Sequence edits in a minibinder against a DUF5615 domain-containing protein

The target is a DUF5615 domain-containing protein from unclassified Bacteroidota.

Target sequence: MVPVLTDENLSGPIIQAIQQSEADLDLVRVQDIGLMGADDRRLLEWAAEQDRVLLTHDRETVPHFAYERIRRGEEVIGVVVIDDQVAPGQIVPKILSLIVQKDMDQFNNRVFFLSG

Starting binder sequence: MDIEKEMGMKPPEEAKPIIEKLFKKFEKMSIEELDKKYDEAIKKKEKSEGLLKELYSNLSLIVIYLIHEKEQ

Folding the sequences together gives this model.
Amino acid sequence: MVPVLTDENLSGPIIQAIQQSEADLDLVRVQDIGLMGADDRRLLEWAAEQDRVLLTHDRETVPHFAYERIRRGEEVIGVVVIDDQVAPGQIVPKILSLIVQKDMDQFNNRVFFLSG
Amino acid sequence: MDIEKEMGMKPPEEAKPIIEKLFKKFEKMSIEELDKKYDEAIKKKEKSEGLLKELYSNLSLIVIYLIHEKEQ
């Protein structure tokens, strides 16, 4: 399982369902590390420093900052952009399929989009 | 492929045919060509307002998606 960072906008029900399904998952929330309201570039830097995949609902800035980091040769462990219009029961299995069954090198320098 | 479903995009109805056409065109491009299309889309997005800005925002996301699909 890859360690994850969730941004402040990721749905609480999704986080709860993930943790109920995978109690051993190393999941850290932005709220838990005092980075609420931080610039998305800071979140991507922190995630890279901590070897974490970023889970987010943000489809506006996070994917662009991640791509721009990658093409500058800066590390992005991985970003998963999760559709916020999909019920947790439909999207959580897809999230778990990525983070439980894939190795870190399968995430490295990639942006994934998950939807229903 | 239904890009709206794959990416969770919800473009305006007026833009859907244009987005679909451009997706099929971009799908055939190399990563190098797509990287150039990303820069073009960002520049046009910054100069645009309203529906056109939204179109170029959607196109830039499509380019990111395609680049990462090709790297798999």

All structures and the effects of all edits are inferred from computational predictions, not measured.

(1) The first mutant changes binder Lys5 to Arg and Ile67 to Val, and predicted binding is essentially unchanged. In helix 1, Arg5 only grazes target Ser115, to which Lys5 makes a backbone hydrogen bond. In helix 4, the smaller Val67 still rests against target Tyr67, while binder Glu71 loses its backbone hydrogen bond to target Arg110. The starting sequence remains the best design so far.

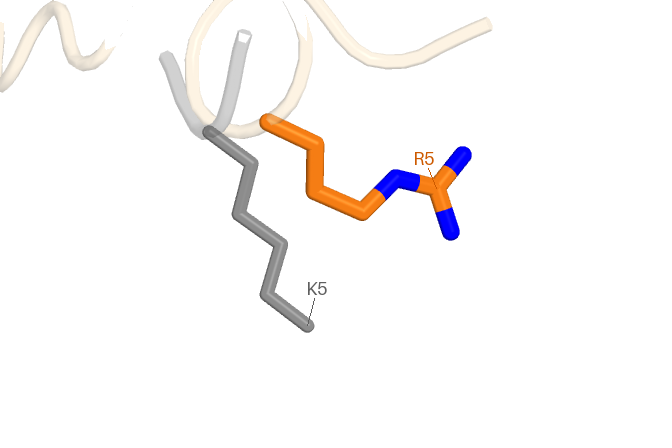
Binder Lys5 to Arg, with the old side chain gray and the new one orange; target residues, blue in close-ups, are too distant to appear here. In every panel, a dashed line is a polar contact in that particular model; the text counts only contacts that most of the models share.

(2) Ser57 to Phe together with His68 to Thr, both in binder helix 4, is predicted to improve binding. Ser57 hardly reaches target Glu60, whereas the phenyl ring lies against both Glu60 and His64. Thr68 retains the contacts with target Arg110 and Val111 and adds a hydrogen bond to the backbone of Val111, in a strand. Binder Glu69 gains a salt bridge to target Arg110 as Glu71 loses its backbone bond there. Either edit could account for the gain, and both are carried forward.

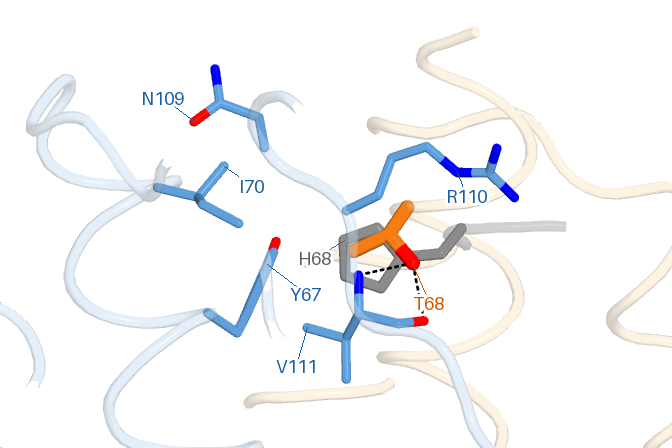
Binder His68 to Thr, with target Asn109, Arg110 and Val111 among the residues shown.

(3) Changing binder Tyr38 to Glu and Glu69 to Leu gives a large predicted loss, and the binder can no longer be placed reliably. In the best design so far, Tyr38 in helix 3 lies against target His64, Tyr67, Glu68 and Arg71 and hydrogen-bonds to Glu68. Glutamate would replace that ring with a negative charge near Glu68, while Leu69 cannot form the salt bridge to target Arg110. Both edits may contribute, and neither is kept.

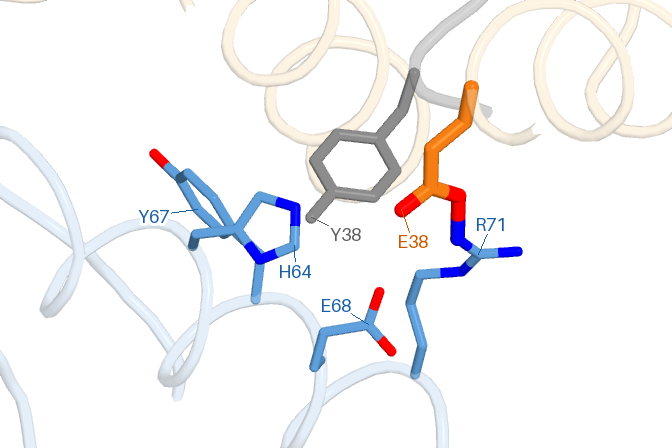
Binder Tyr38 to Glu, with target His64, Tyr67, Glu68 and Arg71.

(4) Gly8 to Asp, in the loop after binder helix 1, is expected to reduce affinity. The backbone hydrogen bond to target Arg59 survives, but the new side chain presses against target Asp83. Repulsion between the two carboxylates is the likely cause, and Gly8 stays.

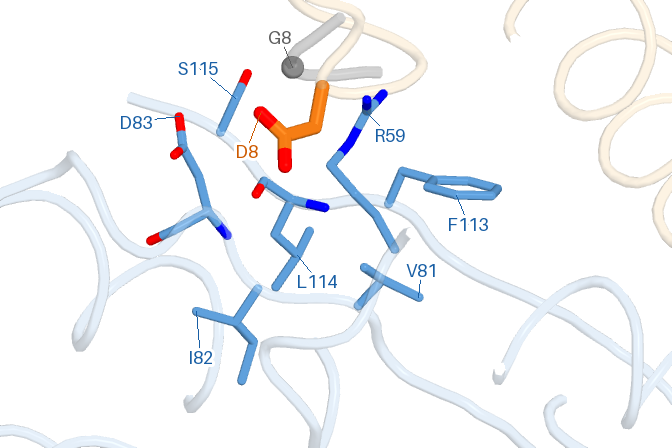
Binder Gly8 to Asp, with surrounding target residues including Arg59, Asp83 and Phe113.

(5) With Tyr38 to Glu and Ile42 to Tyr in binder helix 3, the modelled interface deteriorates sharply. No dependable arrangement of the complex emerges, so it is unclear whether Tyr42 could extend the marginal contact of Ile42 with target His64. The edit shared with mutant 3 points to removal of the ring at position 38, although neither mutant isolates it. Both edits are dropped.

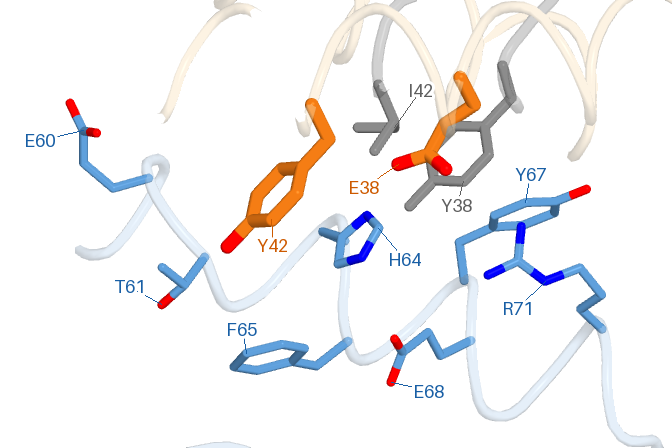
Binder Tyr38 to Glu and Ile42 to Tyr, with target residues including His64, Tyr67, Glu68 and Arg71.

(6) Met9 to Ile in the binder loop, combined with Tyr38 to Trp, yields a predicted gain. Ile9 makes no lasting target contact, where Met9 brushes target Arg59. Trp38 covers target His64, Tyr67 and Arg71 but gives up the hydrogen bond to Glu68. Target His64 also changes partners, meeting binder Ile42 instead of Phe57, Ser60 and Leu61. The broader indole ring may suit this helical face better. This mutant becomes the best design so far.

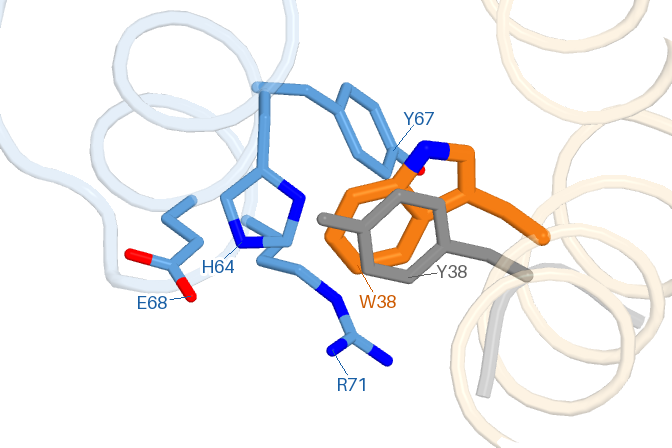
Binder Tyr38 to Trp beside target His64, Tyr67, Glu68 and Arg71.

(7) Reverting binder Trp38 to Tyr on its own is predicted to impair binding. The hydrogen bond to target Glu68 returns, and target His64 leaves binder Ile42 to rejoin Phe57, Ser60 and Leu61. This comparison isolates the benefit of tryptophan and suggests that its larger aromatic surface outweighs the restored contacts. Trp38 is retained.

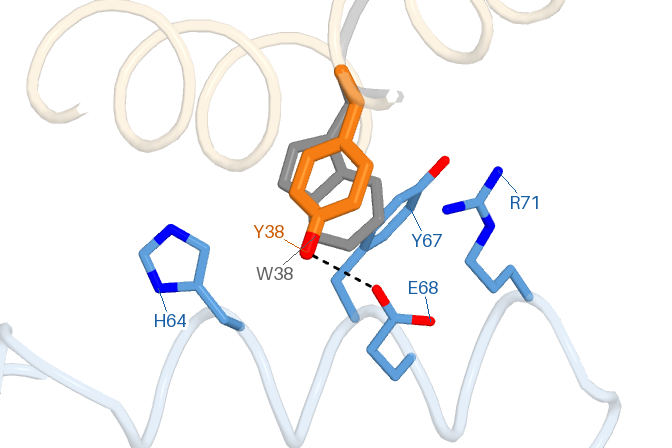
Binder Trp38 to Tyr beside target His64, Tyr67, Glu68 and Arg71.

(8) When Ala15 to Leu in binder helix 2 accompanies Trp38 to Tyr, predicted binding is reduced. Neither residue at position 15 engages the target consistently. The binder shifts, with Tyr38 hydrogen-bonding to target His64 and touching Tyr67 but no longer Arg71. Among other changes, binder Ile9 reaches target Phe113 and binder Thr68 loses its packing against target Val111. Leu15 evidently does not make up for the missing tryptophan, and the mutant is set aside.

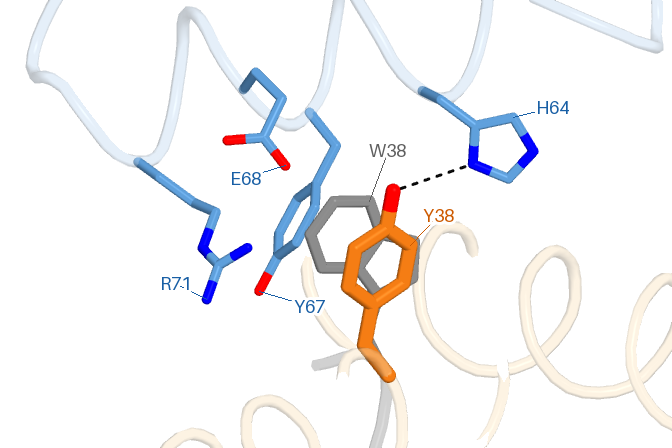
Binder Trp38 to Tyr in mutant 8, with target His64, Tyr67, Glu68 and Arg71.

(9) Glu71 to Trp, near the end of binder helix 4, brings a predicted loss. The backbone hydrogen bond to target Arg110 gives way to ring contacts with target Ile70 and Asn109. Contacts also form around target His64, but binder Met7 separates from target Phe113. Accommodating the bulky ring may cost more than the new packing returns, and Glu71 stays.

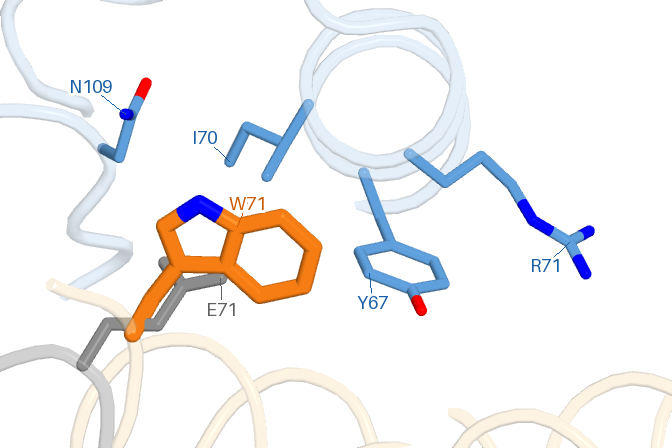
Binder Glu71 to Trp, with the old binder laid onto the new pose near target Tyr67, Ile70, Arg71 and Asn109.

(10) Glu20 to Gln in binder helix 2 is expected to enhance affinity. The edit removes a negative charge, but neither side chain has a persistent partner on the target, so the contacts do not explain the result. Gln20 joins the best design so far.

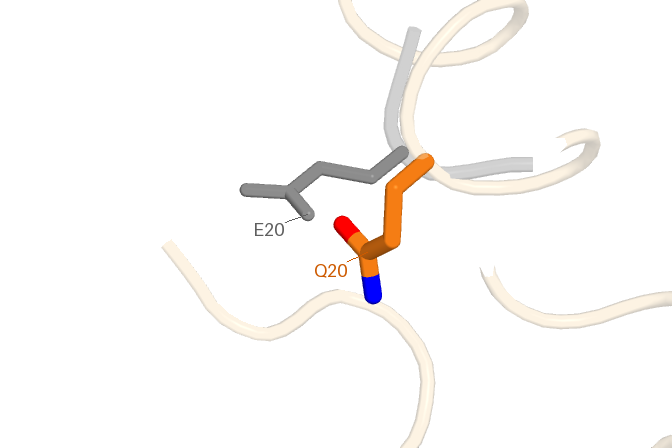
Binder Glu20 to Gln, with no target residue near enough to be shown.

(11) Binder Met7 to Gln with Phe57 to Tyr is predicted to impair binding severely. Met7 in helix 1 sits against target Phe113, which the polar Gln7 scarcely touches. Tyr57 keeps the current contacts of Phe57 with target Arg59 and Glu60 and adds a hydrogen bond to the Arg59 backbone. Despite some new contacts elsewhere, binder Tyr65 leaves target Phe113 and binder Thr68 leaves target Val111. Poorer hydrophobic cover of this strand is a plausible cause, though the edits are not separated. Neither is kept.

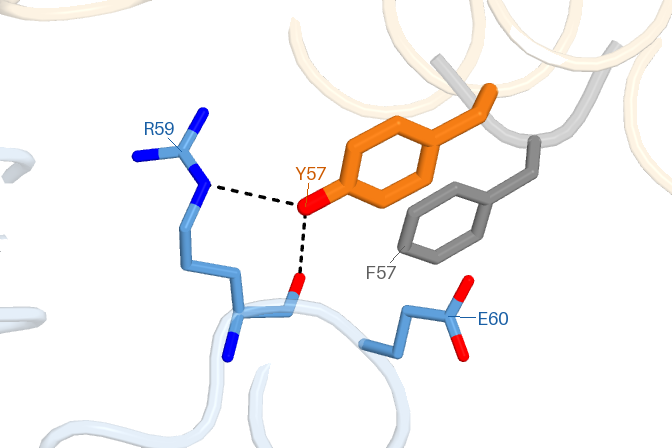
Binder Phe57 to Tyr next to target Arg59 and Glu60.

(12) The single edit Ile64 to Thr in binder helix 4 causes a large predicted loss. Ile64 spans Pro63 and Tyr67 on a target helix and Val111 on a target strand, while the smaller, more polar threonine reaches only Val111. Binder Thr68 also loses target Phe112, and binder Glu71 loses its bonds to target Arg110. Ile64 appears to be a hydrophobic anchor and is retained.

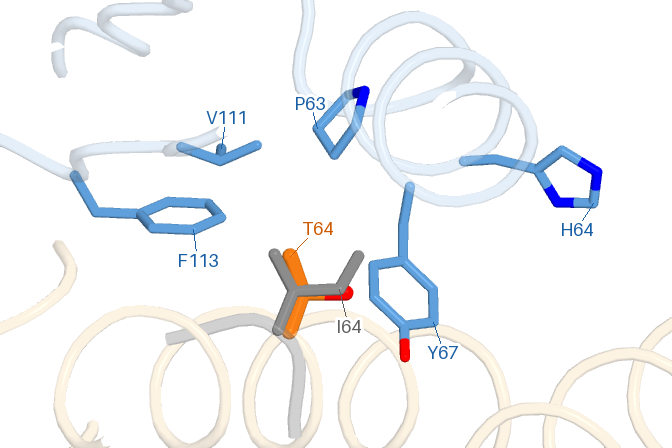
Binder Ile64 to Thr among target Pro63, His64, Tyr67, Val111 and Phe113.

(13) After binder Asp35 to Lys and Ile64 to Tyr, predicted binding is greatly reduced, and the binder's position becomes uncertain. Asp35 in helix 3 hydrogen-bonds to target Tyr67 and forms a salt bridge with target Arg71, which lysine would tend to repel. Tyrosine may also be too bulky for the space that Ile64 fills. Either could be responsible, and both are discarded.

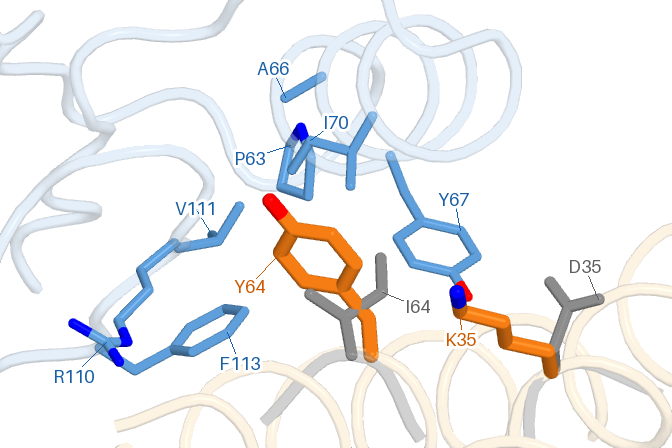
Binder Ile64 to Tyr and Asp35 to Lys, laid onto the earlier design's pose, with target residues including Pro63, Tyr67 and Val111.

(14) Pairing binder Ile9 to Val with Leu61 to Tyr is expected to reduce affinity substantially, with no trustworthy placement of the binder. Ile9 only skims target Arg59, whereas Leu61 in helix 4 fits against target Pro63 and Phe113. Crowding by the larger, more polar tyrosine seems the likelier explanation, although an effect of Val9 cannot be excluded. The best design so far stands.

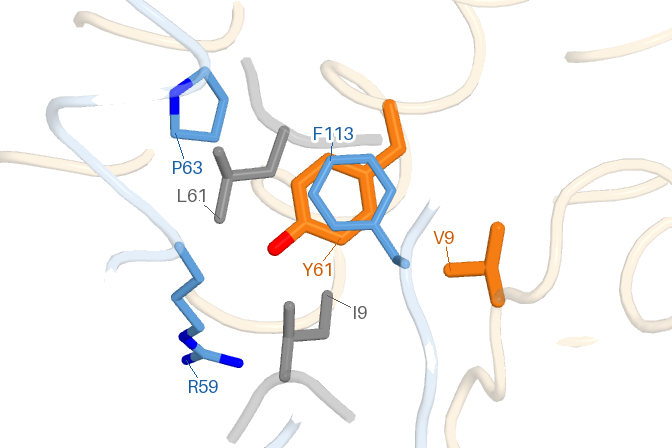
Binder Leu61 to Tyr and Ile9 to Val, with target Arg59, Pro63 and Phe113.

(15) Binder Ile64 to Arg alone produces a large predicted loss and leaves the complex poorly defined. A long, charged side chain probably matches the largely nonpolar surface of target Pro63, Tyr67 and Val111 badly. Together with the threonine and tyrosine mutants, this suggests that both size and hydrophobicity matter here. Ile64 stays.

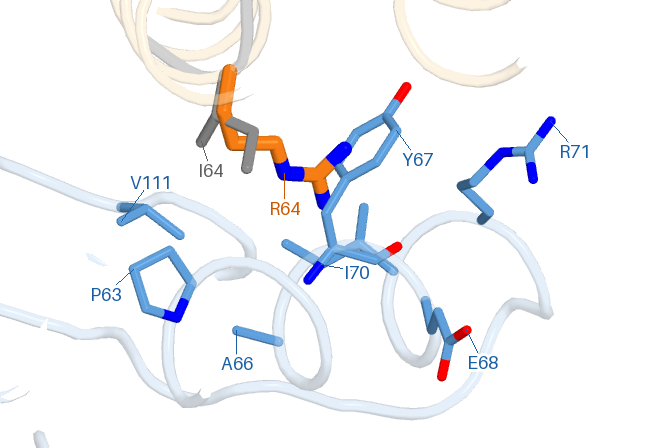
Binder Ile64 to Arg, laid onto the earlier design's pose, with target residues including Pro63, Tyr67, Arg71 and Val111.

(16) With Lys5 to Glu and Met7 to Gln in binder helix 1, the modelled interface deteriorates greatly. Position 5 loses its faint contact with target Ser115, and Gln7 again hardly meets target Phe113. Binder Ile9 moves onto Phe113, while binder Thr68 trades target Val111 and Phe112 for Asn109. The resemblance to mutant 11 implicates the loss of Met7, without isolating it. Neither edit is adopted.

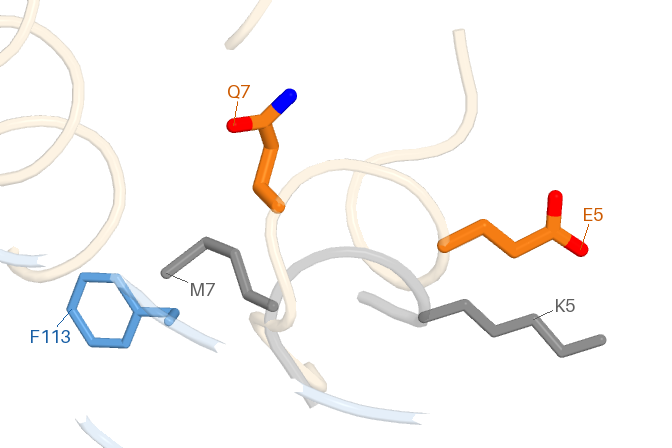
Binder Met7 to Gln and Lys5 to Glu, with target Phe113.

The best design overall is mutant 10, which has a confidently modelled interface and is predicted to bind far better than the start. It carries Met9 to Ile, Glu20 to Gln, Tyr38 to Trp, Ser57 to Phe and His68 to Thr.

Final binder sequence: MDIEKEMGIKPPEEAKPIIQKLFKKFEKMSIEELDKKWDEAIKKKEKSEGLLKELYFNLSLIVIYLITEKEQ

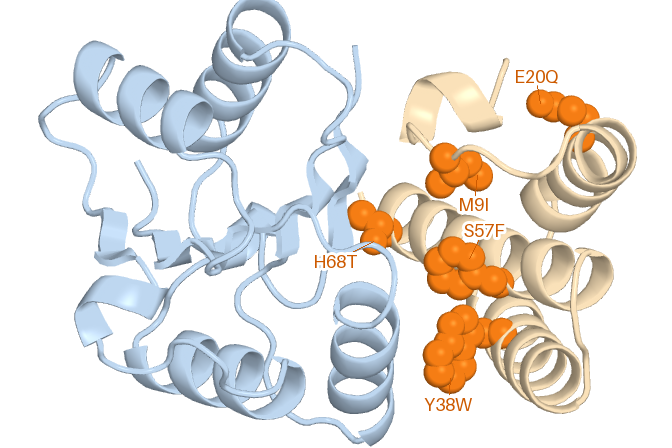
The final complex, with the target pale blue, the binder pale orange and the side chains that differ from the start as orange spheres.

The predictions favor a binder that covers both the target helix bearing Pro63, His64, Tyr67 and Arg71 and the target strand from Arg110 to Phe113. Against the helix, they favor a large aromatic residue at binder position 38, tryptophan over tyrosine, with acidic residues at 35 and 39 facing target Arg71. Between helix and strand, they favor medium-sized aliphatic side chains, most clearly binder Ile64 and probably Leu61. Along the strand, binder Met7 and Tyr65 cover target Phe113, binder Thr68 bonds to the backbone of target Val111, and binder Glu71 pairs with target Arg110. Binder Phe57 adds packing at target Arg59 and Glu60, although its predicted benefit is not separated from that of Thr68. Binder Gln20 is favored for no evident structural reason.

The predictions disfavor a small polar or long charged residue at binder position 64, aspartate at position 8 beside target Asp83, and tryptophan at position 71. On the weaker evidence of paired edits, they also argue against glutamate at 38, glutamine at 7, lysine at 35 and tyrosine at 61 or 64. Added hydrogen bonds do not rescue predicted binding in the mutants that give up hydrophobic surface at positions 7 or 38.